# Designing a minibinder against a Morganellaceae adhesin

The binder covers a surface built largely from the target's strands, where hydrophobic side chains lie among polar and charged ones, together with nearby loops and a short helix. The target is an adhesin from Morganellaceae, possibly a single domain of it, and the binder has 76 residues.

Target sequence: MFKYICALSVLLSGYSFSAVNNNDTGLYRDNNYNVLALAGGYNCGVYSLPKNIENIDDYNNVRIGSAVVEITPYSGDNSVMVNVNLDTGVTVTSPRLPVVNKSSTGTIYAVKNEDLFFMYGATESEGIGIFIQDEREGSEKSLRIAGCKYAKE

Starting binder: SKKKKTAFVMPRDEFKILKSDVDGDMGGMDSLKEALKHISDDDIDEDNGDKPLLLYESEDAKIIKKGDLVLVILYN

In silico complex, binder last:
Amino acid sequence: MFKYICALSVLLSGYSFSAVNNNDTGLYRDNNYNVLALAGGYNCGVYSLPKNIENIDDYNNVRIGSAVVEITPYSGDNSVMVNVNLDTGVTVTSPRLPVVNKSSTGTIYAVKNEDLFFMYGATESEGIGIFIQDEREGSEKSLRIAGCKYAKE
Amino acid sequence: SKKKKTAFVMPRDEFKILKSDVDGDMGGMDSLKEALKHISDDDIDEDNGDKPLLLYESEDAKIIKKGDLVLVILYN
């Protein structure tokens, strides 16, 4: 009897691993009560934005597709890498994104340099949100990735 | 002399996380980091209906709120 119970427990542990996917935002709180996102994959919407608007009344986003987003923490610090696999077959991989701020309502990671602005947020209000802007001249659009749902695996 | 401009729009609630006291690296966004020191939480939370509110303006940055969105313009 106990041998079968142990074997059944192993099978239920595999089943329990599938049940982890019941948190569809992927958000959690760390020991300091900051909001973060679980490592792993997310299914998200992709929106095109006009680059470098000067008037907030010109803000407009257009849904252009979907993406699979993979979030991978770096060992030994608070930084992450974000991989965006667009449904077009294009992949955008972030540099190492350090934490900008952690709080009880969300955490923001970002890098901005001459070529790239990449911002990733995990917030209670928005879930996973990503902003990507090619800062080089000649680029005309930027991307918002949003509406993310945590996907096991 | 021609300054390079970067502009982006973000949700107000994400912007509030940027504004909270952080000594972290802003990834080369020094003008935004400086501007954030001068913006009050009350102005970010104020309900102005559909009218834009200027949160901050300098030679290096202009920040405007409308509803649940914030436009950030950085000049470098």

All structures and binding effects here are model predictions, so experiments might show otherwise. Each variant is made from, and compared with, the current lead, the best design so far. Residues belong to the binder unless marked as the target's.

## Helix 1 and its surroundings

Problem: Are Pro11 to Glu and Ile17 to Thr likely to make the binder stickier?

Solution: No, likely much less sticky. Pro11 rests against target Glu126 and Arg144, whereas Glu11 puts a negative charge beside that glutamate, a plausible source of repulsion. Thr17 keeps most of the isoleucine's contacts and adds a hydrogen bond to target Thr105, but Ala7 loses its backbone hydrogen bonds. Neither replacement can be blamed alone.

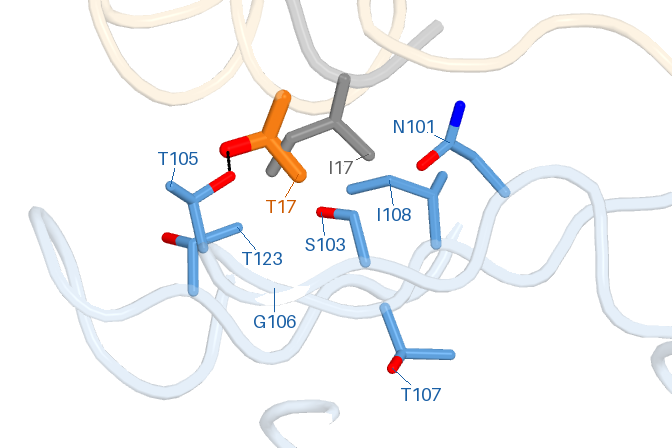
Ile17 to Thr near target Asn101, Thr105 and Ile108, with the old side chain gray, the new one orange and target residues blue. Here and below, any dashes link polar atoms that lie close in one sampled model; only those that persist from model to model count as bonds in the text.

Problem: Do Met26 to Leu and Met29 to Phe push affinity up or down?

Solution: Sharply down, by prediction. Met26 touches target Val100, and Met29 lies against target Lys112 and Phe117. The variant has no reliable binding pose. Flexible methionines may fit where branched or rigid side chains cannot.

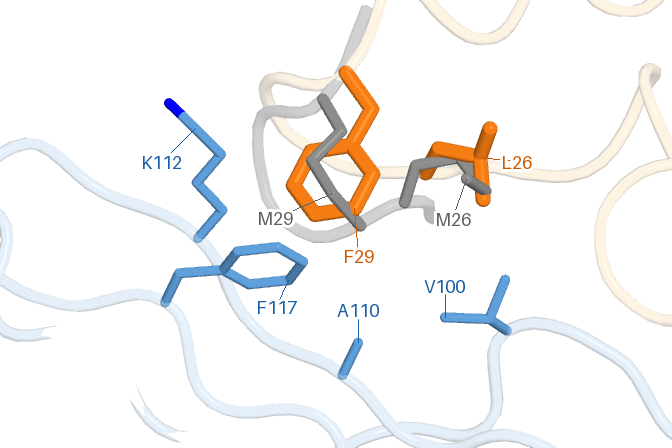
Met26 to Leu and Met29 to Phe, with target Val100, Lys112 and Phe117.

Problem: Do Leu18 to Lys and Asp21 to Asn damage binding?

Solution: They do; predicted binding suffers badly, and the pose becomes uncertain. Leu18 sits on target Val100 and Ile108, while Asp21 only grazes target Asn101. Bringing a charge onto that hydrophobic patch is the likelier cause.

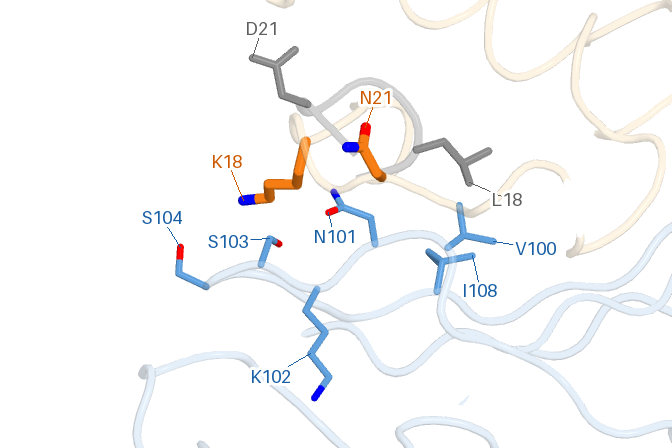
Leu18 to Lys and Asp21 to Asn, overlaid on the earlier pose, near target Val100, Asn101 and Ile108.

## Strand 4 and the loop after helix 1

Problem: Is Leu69 to Phe likely to make the binder stickier?

Solution: No, likely less sticky. Both side chains touch target Tyr59, so the ring finds no new partner. Elsewhere, Glu14 loses its salt bridge to target Arg144, hinting that the extra bulk shifts the binder.

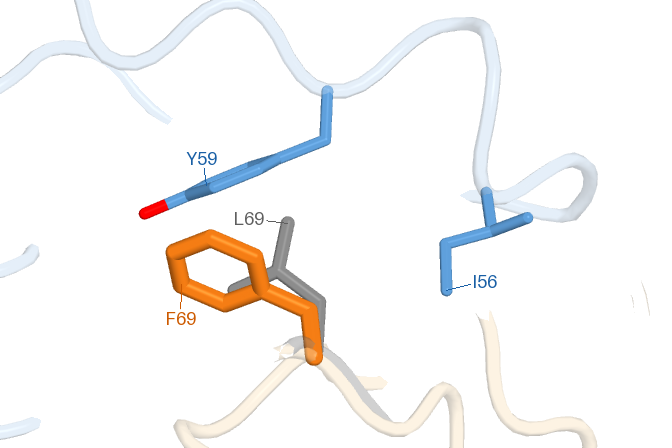
Leu69 to Phe beside target Ile56 and Tyr59.

Problem: Which way does Gly27 to Tyr move affinity?

Solution: Up, in the model. Gly27 offers only a backbone hydrogen bond to target Lys112. Tyrosine keeps it and lays a ring against target Pro98 and Val100, probably burying hydrophobic surface that glycine leaves open. This variant becomes the current lead.

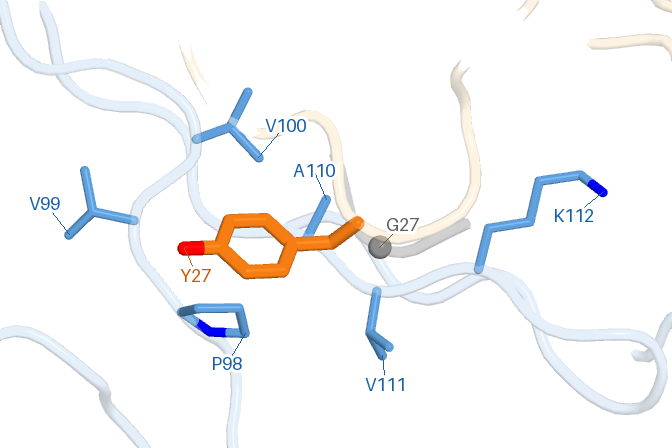
Gly27 to Tyr, with target Pro98, Val100 and Lys112.

## Strand 1 and other contacts across the face

Problem: Does Thr6 to Tyr harm binding?

Solution: It does; predicted binding falls steeply, with no dependable pose. Thr6 nestles among target Lys112, Phe117 and Glu135, a space that may be too tight for an aromatic ring.

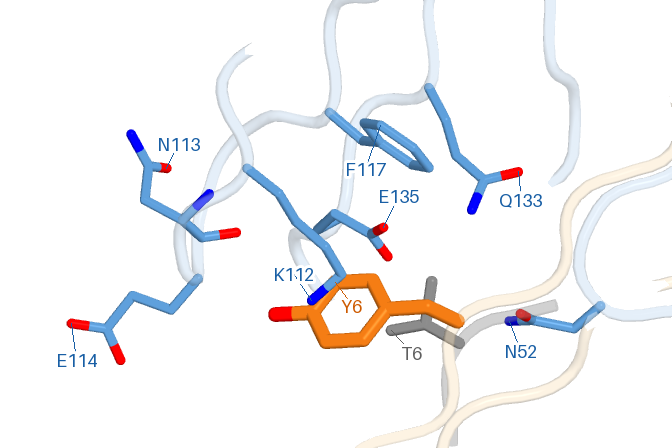
Thr6 to Tyr, overlaid on the earlier pose, among target Lys112, Phe117 and Glu135.

Problem: Are Ser20 to Tyr, Asp21 to Ile and Leu71 to Phe likely to tighten the grip?

Solution: No, it is likely far looser. Ser20 hydrogen-bonds to target Asn101, which Asp21 brushes, and Leu71 meets target Ile53, Asn55 and Ile56. The model cannot place the variant with confidence. Crowding is plausible, but no single cause is isolated.

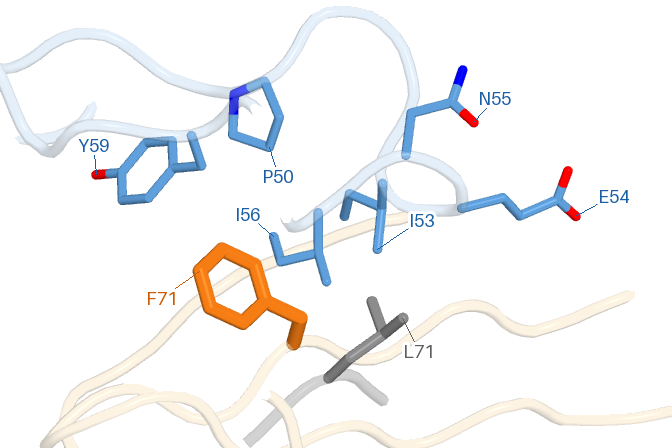
Leu71 to Phe near target Ile53, Asn55 and Ile56.

Problem: Do Ala7 to Pro and Glu14 to Met raise or lower affinity?

Solution: They lower predicted affinity greatly. Ala7 makes backbone hydrogen bonds to target Asn52 and Gln133; proline, which has no amide hydrogen, makes neither. Met14 gives up the salt bridge to target Arg144, keeps touching target Ile108 and reaches target Met119 and Gly121. This variant cannot separate the two effects.

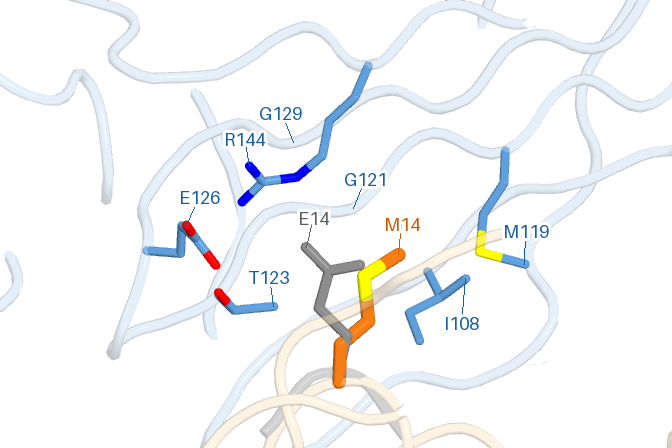
Glu14 to Met, with target Ile108, Met119, Gly121 and Arg144.

Problem: Do Lys5 to His and Ile64 to Asn damage binding?

Solution: They do; computed binding drops heavily, and no convincing pose emerges. Lys5 forms a salt bridge with target Glu54 and a hydrogen bond to the backbone of target Asn52, which a shorter, mostly neutral histidine may not sustain. Ile64 hardly reaches target Ile56, though it could matter for the binder's fold.

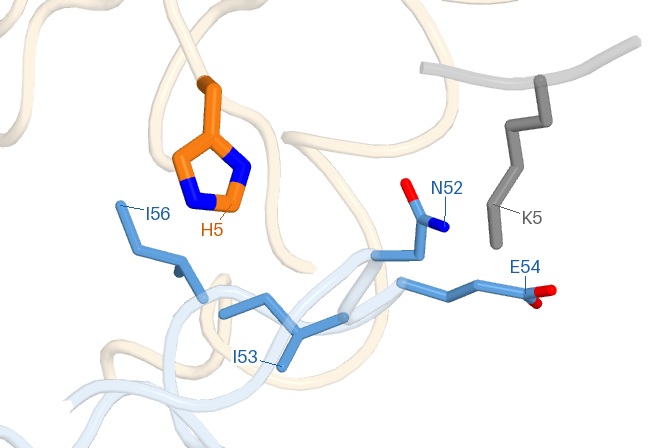
Lys5 to His, overlaid on the earlier pose, near target Asn52 and Glu54.

Problem: Should Val9 to Lys and Asp25 to Tyr make the binder stickier?

Solution: No, likely far less sticky, with the pose left in doubt. Val9 leans on target Tyr59, while Asp25 just skims target Val100. Lysine may be costly to bury in the valine's place, although the tyrosine could also contribute.

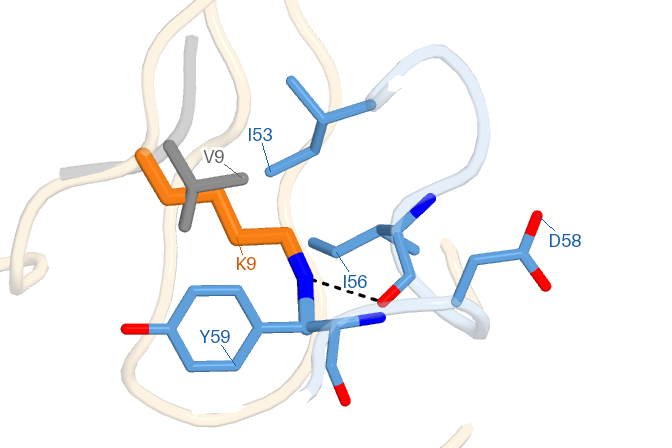
Val9 to Lys beside target Ile53, Ile56 and Tyr59.

## Around target Ile108, Lys112 and Met119

Problem: Do Glu14 to Met and Asn76 to Asp push affinity up or down?

Solution: Up, by prediction. Met14 trades the salt bridge with target Arg144 for hydrophobic contact with target Met119 and Phe131, alongside Ile108. Asp76 turns a faint contact with target Lys112 into a salt bridge. Either or both may help, and both enter the current lead. Since methionine is tolerated here, Pro7 looks the likelier cause of the earlier loss.

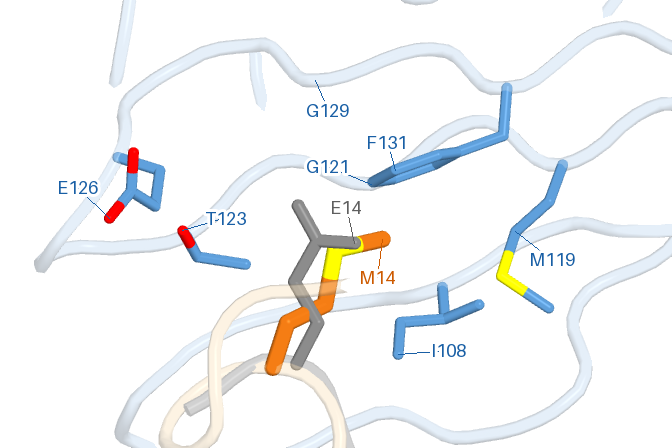
Glu14 to Met, with target Ile108, Met119 and Phe131.

Problem: Do Ala7 to Pro and Tyr27 to Asn hurt binding?

Solution: They do; modelled binding suffers severely. Proline again removes the backbone hydrogen bond to target Gln133. Asn27 still touches target Pro98 and adds a hydrogen bond to the backbone of target Ala110, but loses the ring's contact with target Val111. Both replacements may contribute.

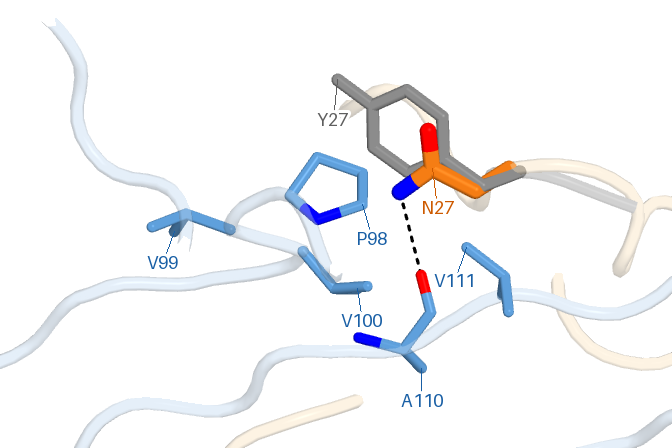
Tyr27 to Asn near target Pro98, Ala110 and Val111.

Problem: Is Met29 to Lys likely to make the binder stickier?

Solution: No, likely much less sticky. Met29 lies against target Lys112, Phe117 and Met119, whereas lysine holds no lasting contact. Tyr27 also loses its backbone hydrogen bond to target Lys112. A positive charge seems ill-suited to a hydrophobic patch bordered by another lysine.

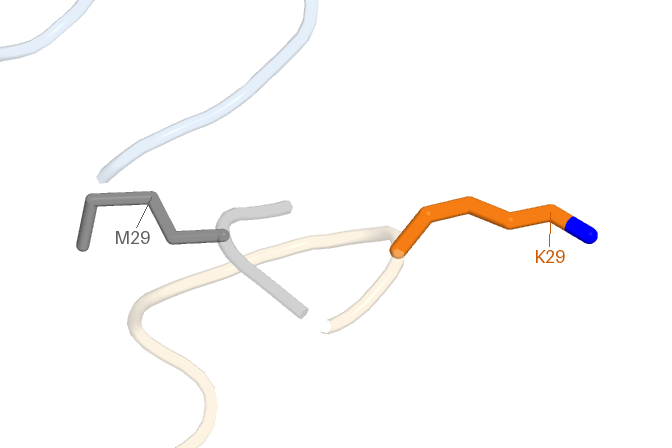
Met29 to Lys, with the old binder overlaid on the new pose and no target residue near enough to draw.

Problem: Which way do Met14 to Phe, Val22 to Ile and Leu71 to Thr move affinity?

Solution: Down, in the model. Phe14 loses target Met119 but spreads toward target Thr123 and Glu126. Thr71 leaves target Asn55 and Ile56 for Ile53, and position 22 makes no stable contact either way. Ala7 loses its hydrogen bond to target Gln133, so the ring's wider reach may come with a poorer overall fit.

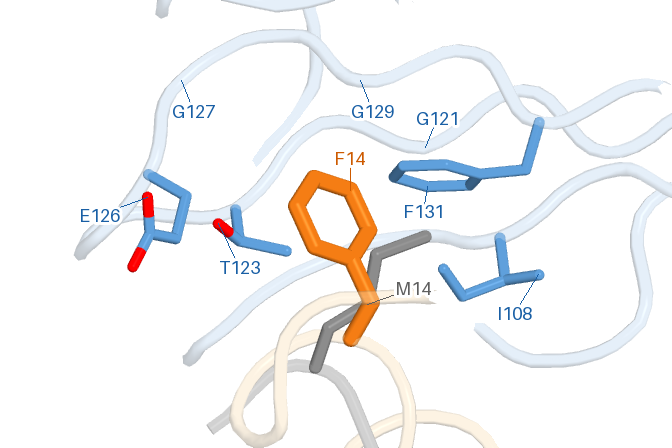
Met14 to Phe, with target Ile108, Thr123, Glu126 and Phe131.

Problem: Do Met10 to Ile, Asp13 to Glu and Ile44 to Val damage binding?

Solution: They don't; predicted binding improves, and all three join the current lead. Met10 touches target Phe131, while Ile10 only brushes target Met119. Position 13 stays against target Ser125, and position 44, in helix 3, has no lasting target contact before or after. The contacts do not explain the gain.

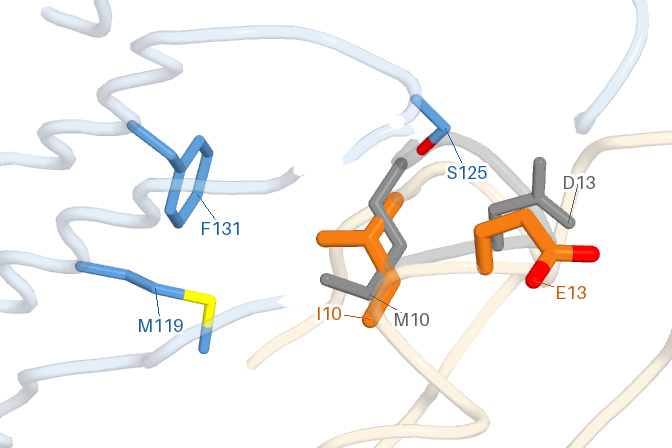
Met10 to Ile and Asp13 to Glu, with target Met119, Ser125 and Phe131.

Problem: Are Ile17 to Leu, Asp25 to Arg and Met29 to Phe likely to make the binder stickier?

Solution: No, likely far less sticky. Leu17 keeps the backbone hydrogen bond to target Asn101 but exchanges target Thr123 for Thr107. Arg25 loses the aspartate's slight touch on target Val100, and Phe29 misses target Met119. Phe29 appears in an earlier large loss too, which casts suspicion on it without isolating it.

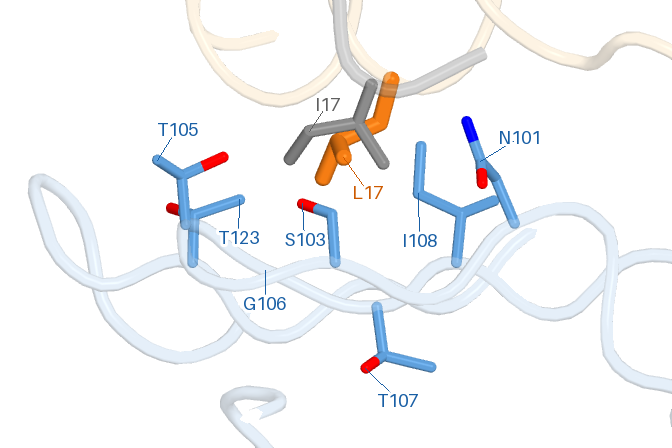
Ile17 to Leu near target Gly106, Thr107, Ile108 and Thr123.

## The complete interface

The best design carries Met10 to Ile, Asp13 to Glu, Glu14 to Met, Gly27 to Tyr, Ile44 to Val and Asn76 to Asp. It is predicted to bind far better than the start, with a confidently modelled interface.

Final binder: SKKKKTAFVIPREMFKILKSDVDGDMYGMDSLKEALKHISDDDVDEDNGDKPLLLYESEDAKIIKKGDLVLVILYD

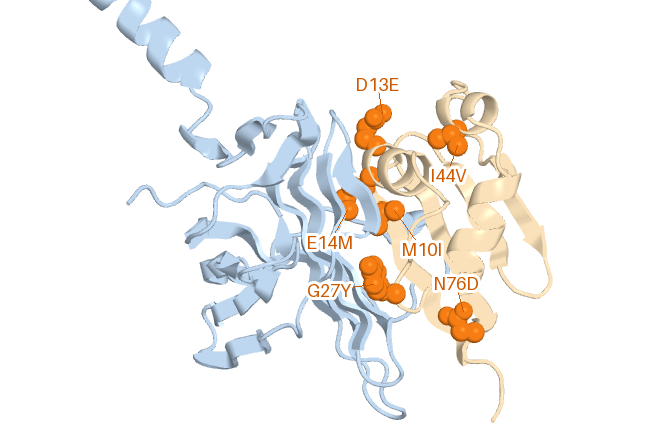
The final complex, with the target pale blue, the binder pale orange and side chains that differ from the start as orange spheres.

The predictions favor hydrophobic side chains over the target's strands: Phe8 on target Phe117 and Phe131, Met14, Ile17 and Leu18 around target Ile108, and flexible Met29 on target Phe117 and Met119. Tyr27, covering target Pro98 and Val100, is the only gain traced to a single replacement. Near the target's helix they favor aliphatic Val9, Leu69 and Leu71.

Polar contacts complete the modelled interface: small Thr6 with target Glu135, the Ala7 backbone with target Asn52, Ser20 with target Asn101, and salt bridges from Lys66 and Asp76 to target Asp57 and Lys112, respectively.

Single replacements argue against aromatic rings at binder positions 6 and 69 and lysine at 29. Combined replacements suggest, less firmly, avoiding proline at 7, lysine at 9 or 18, glutamate at 11 and phenylalanine at 29.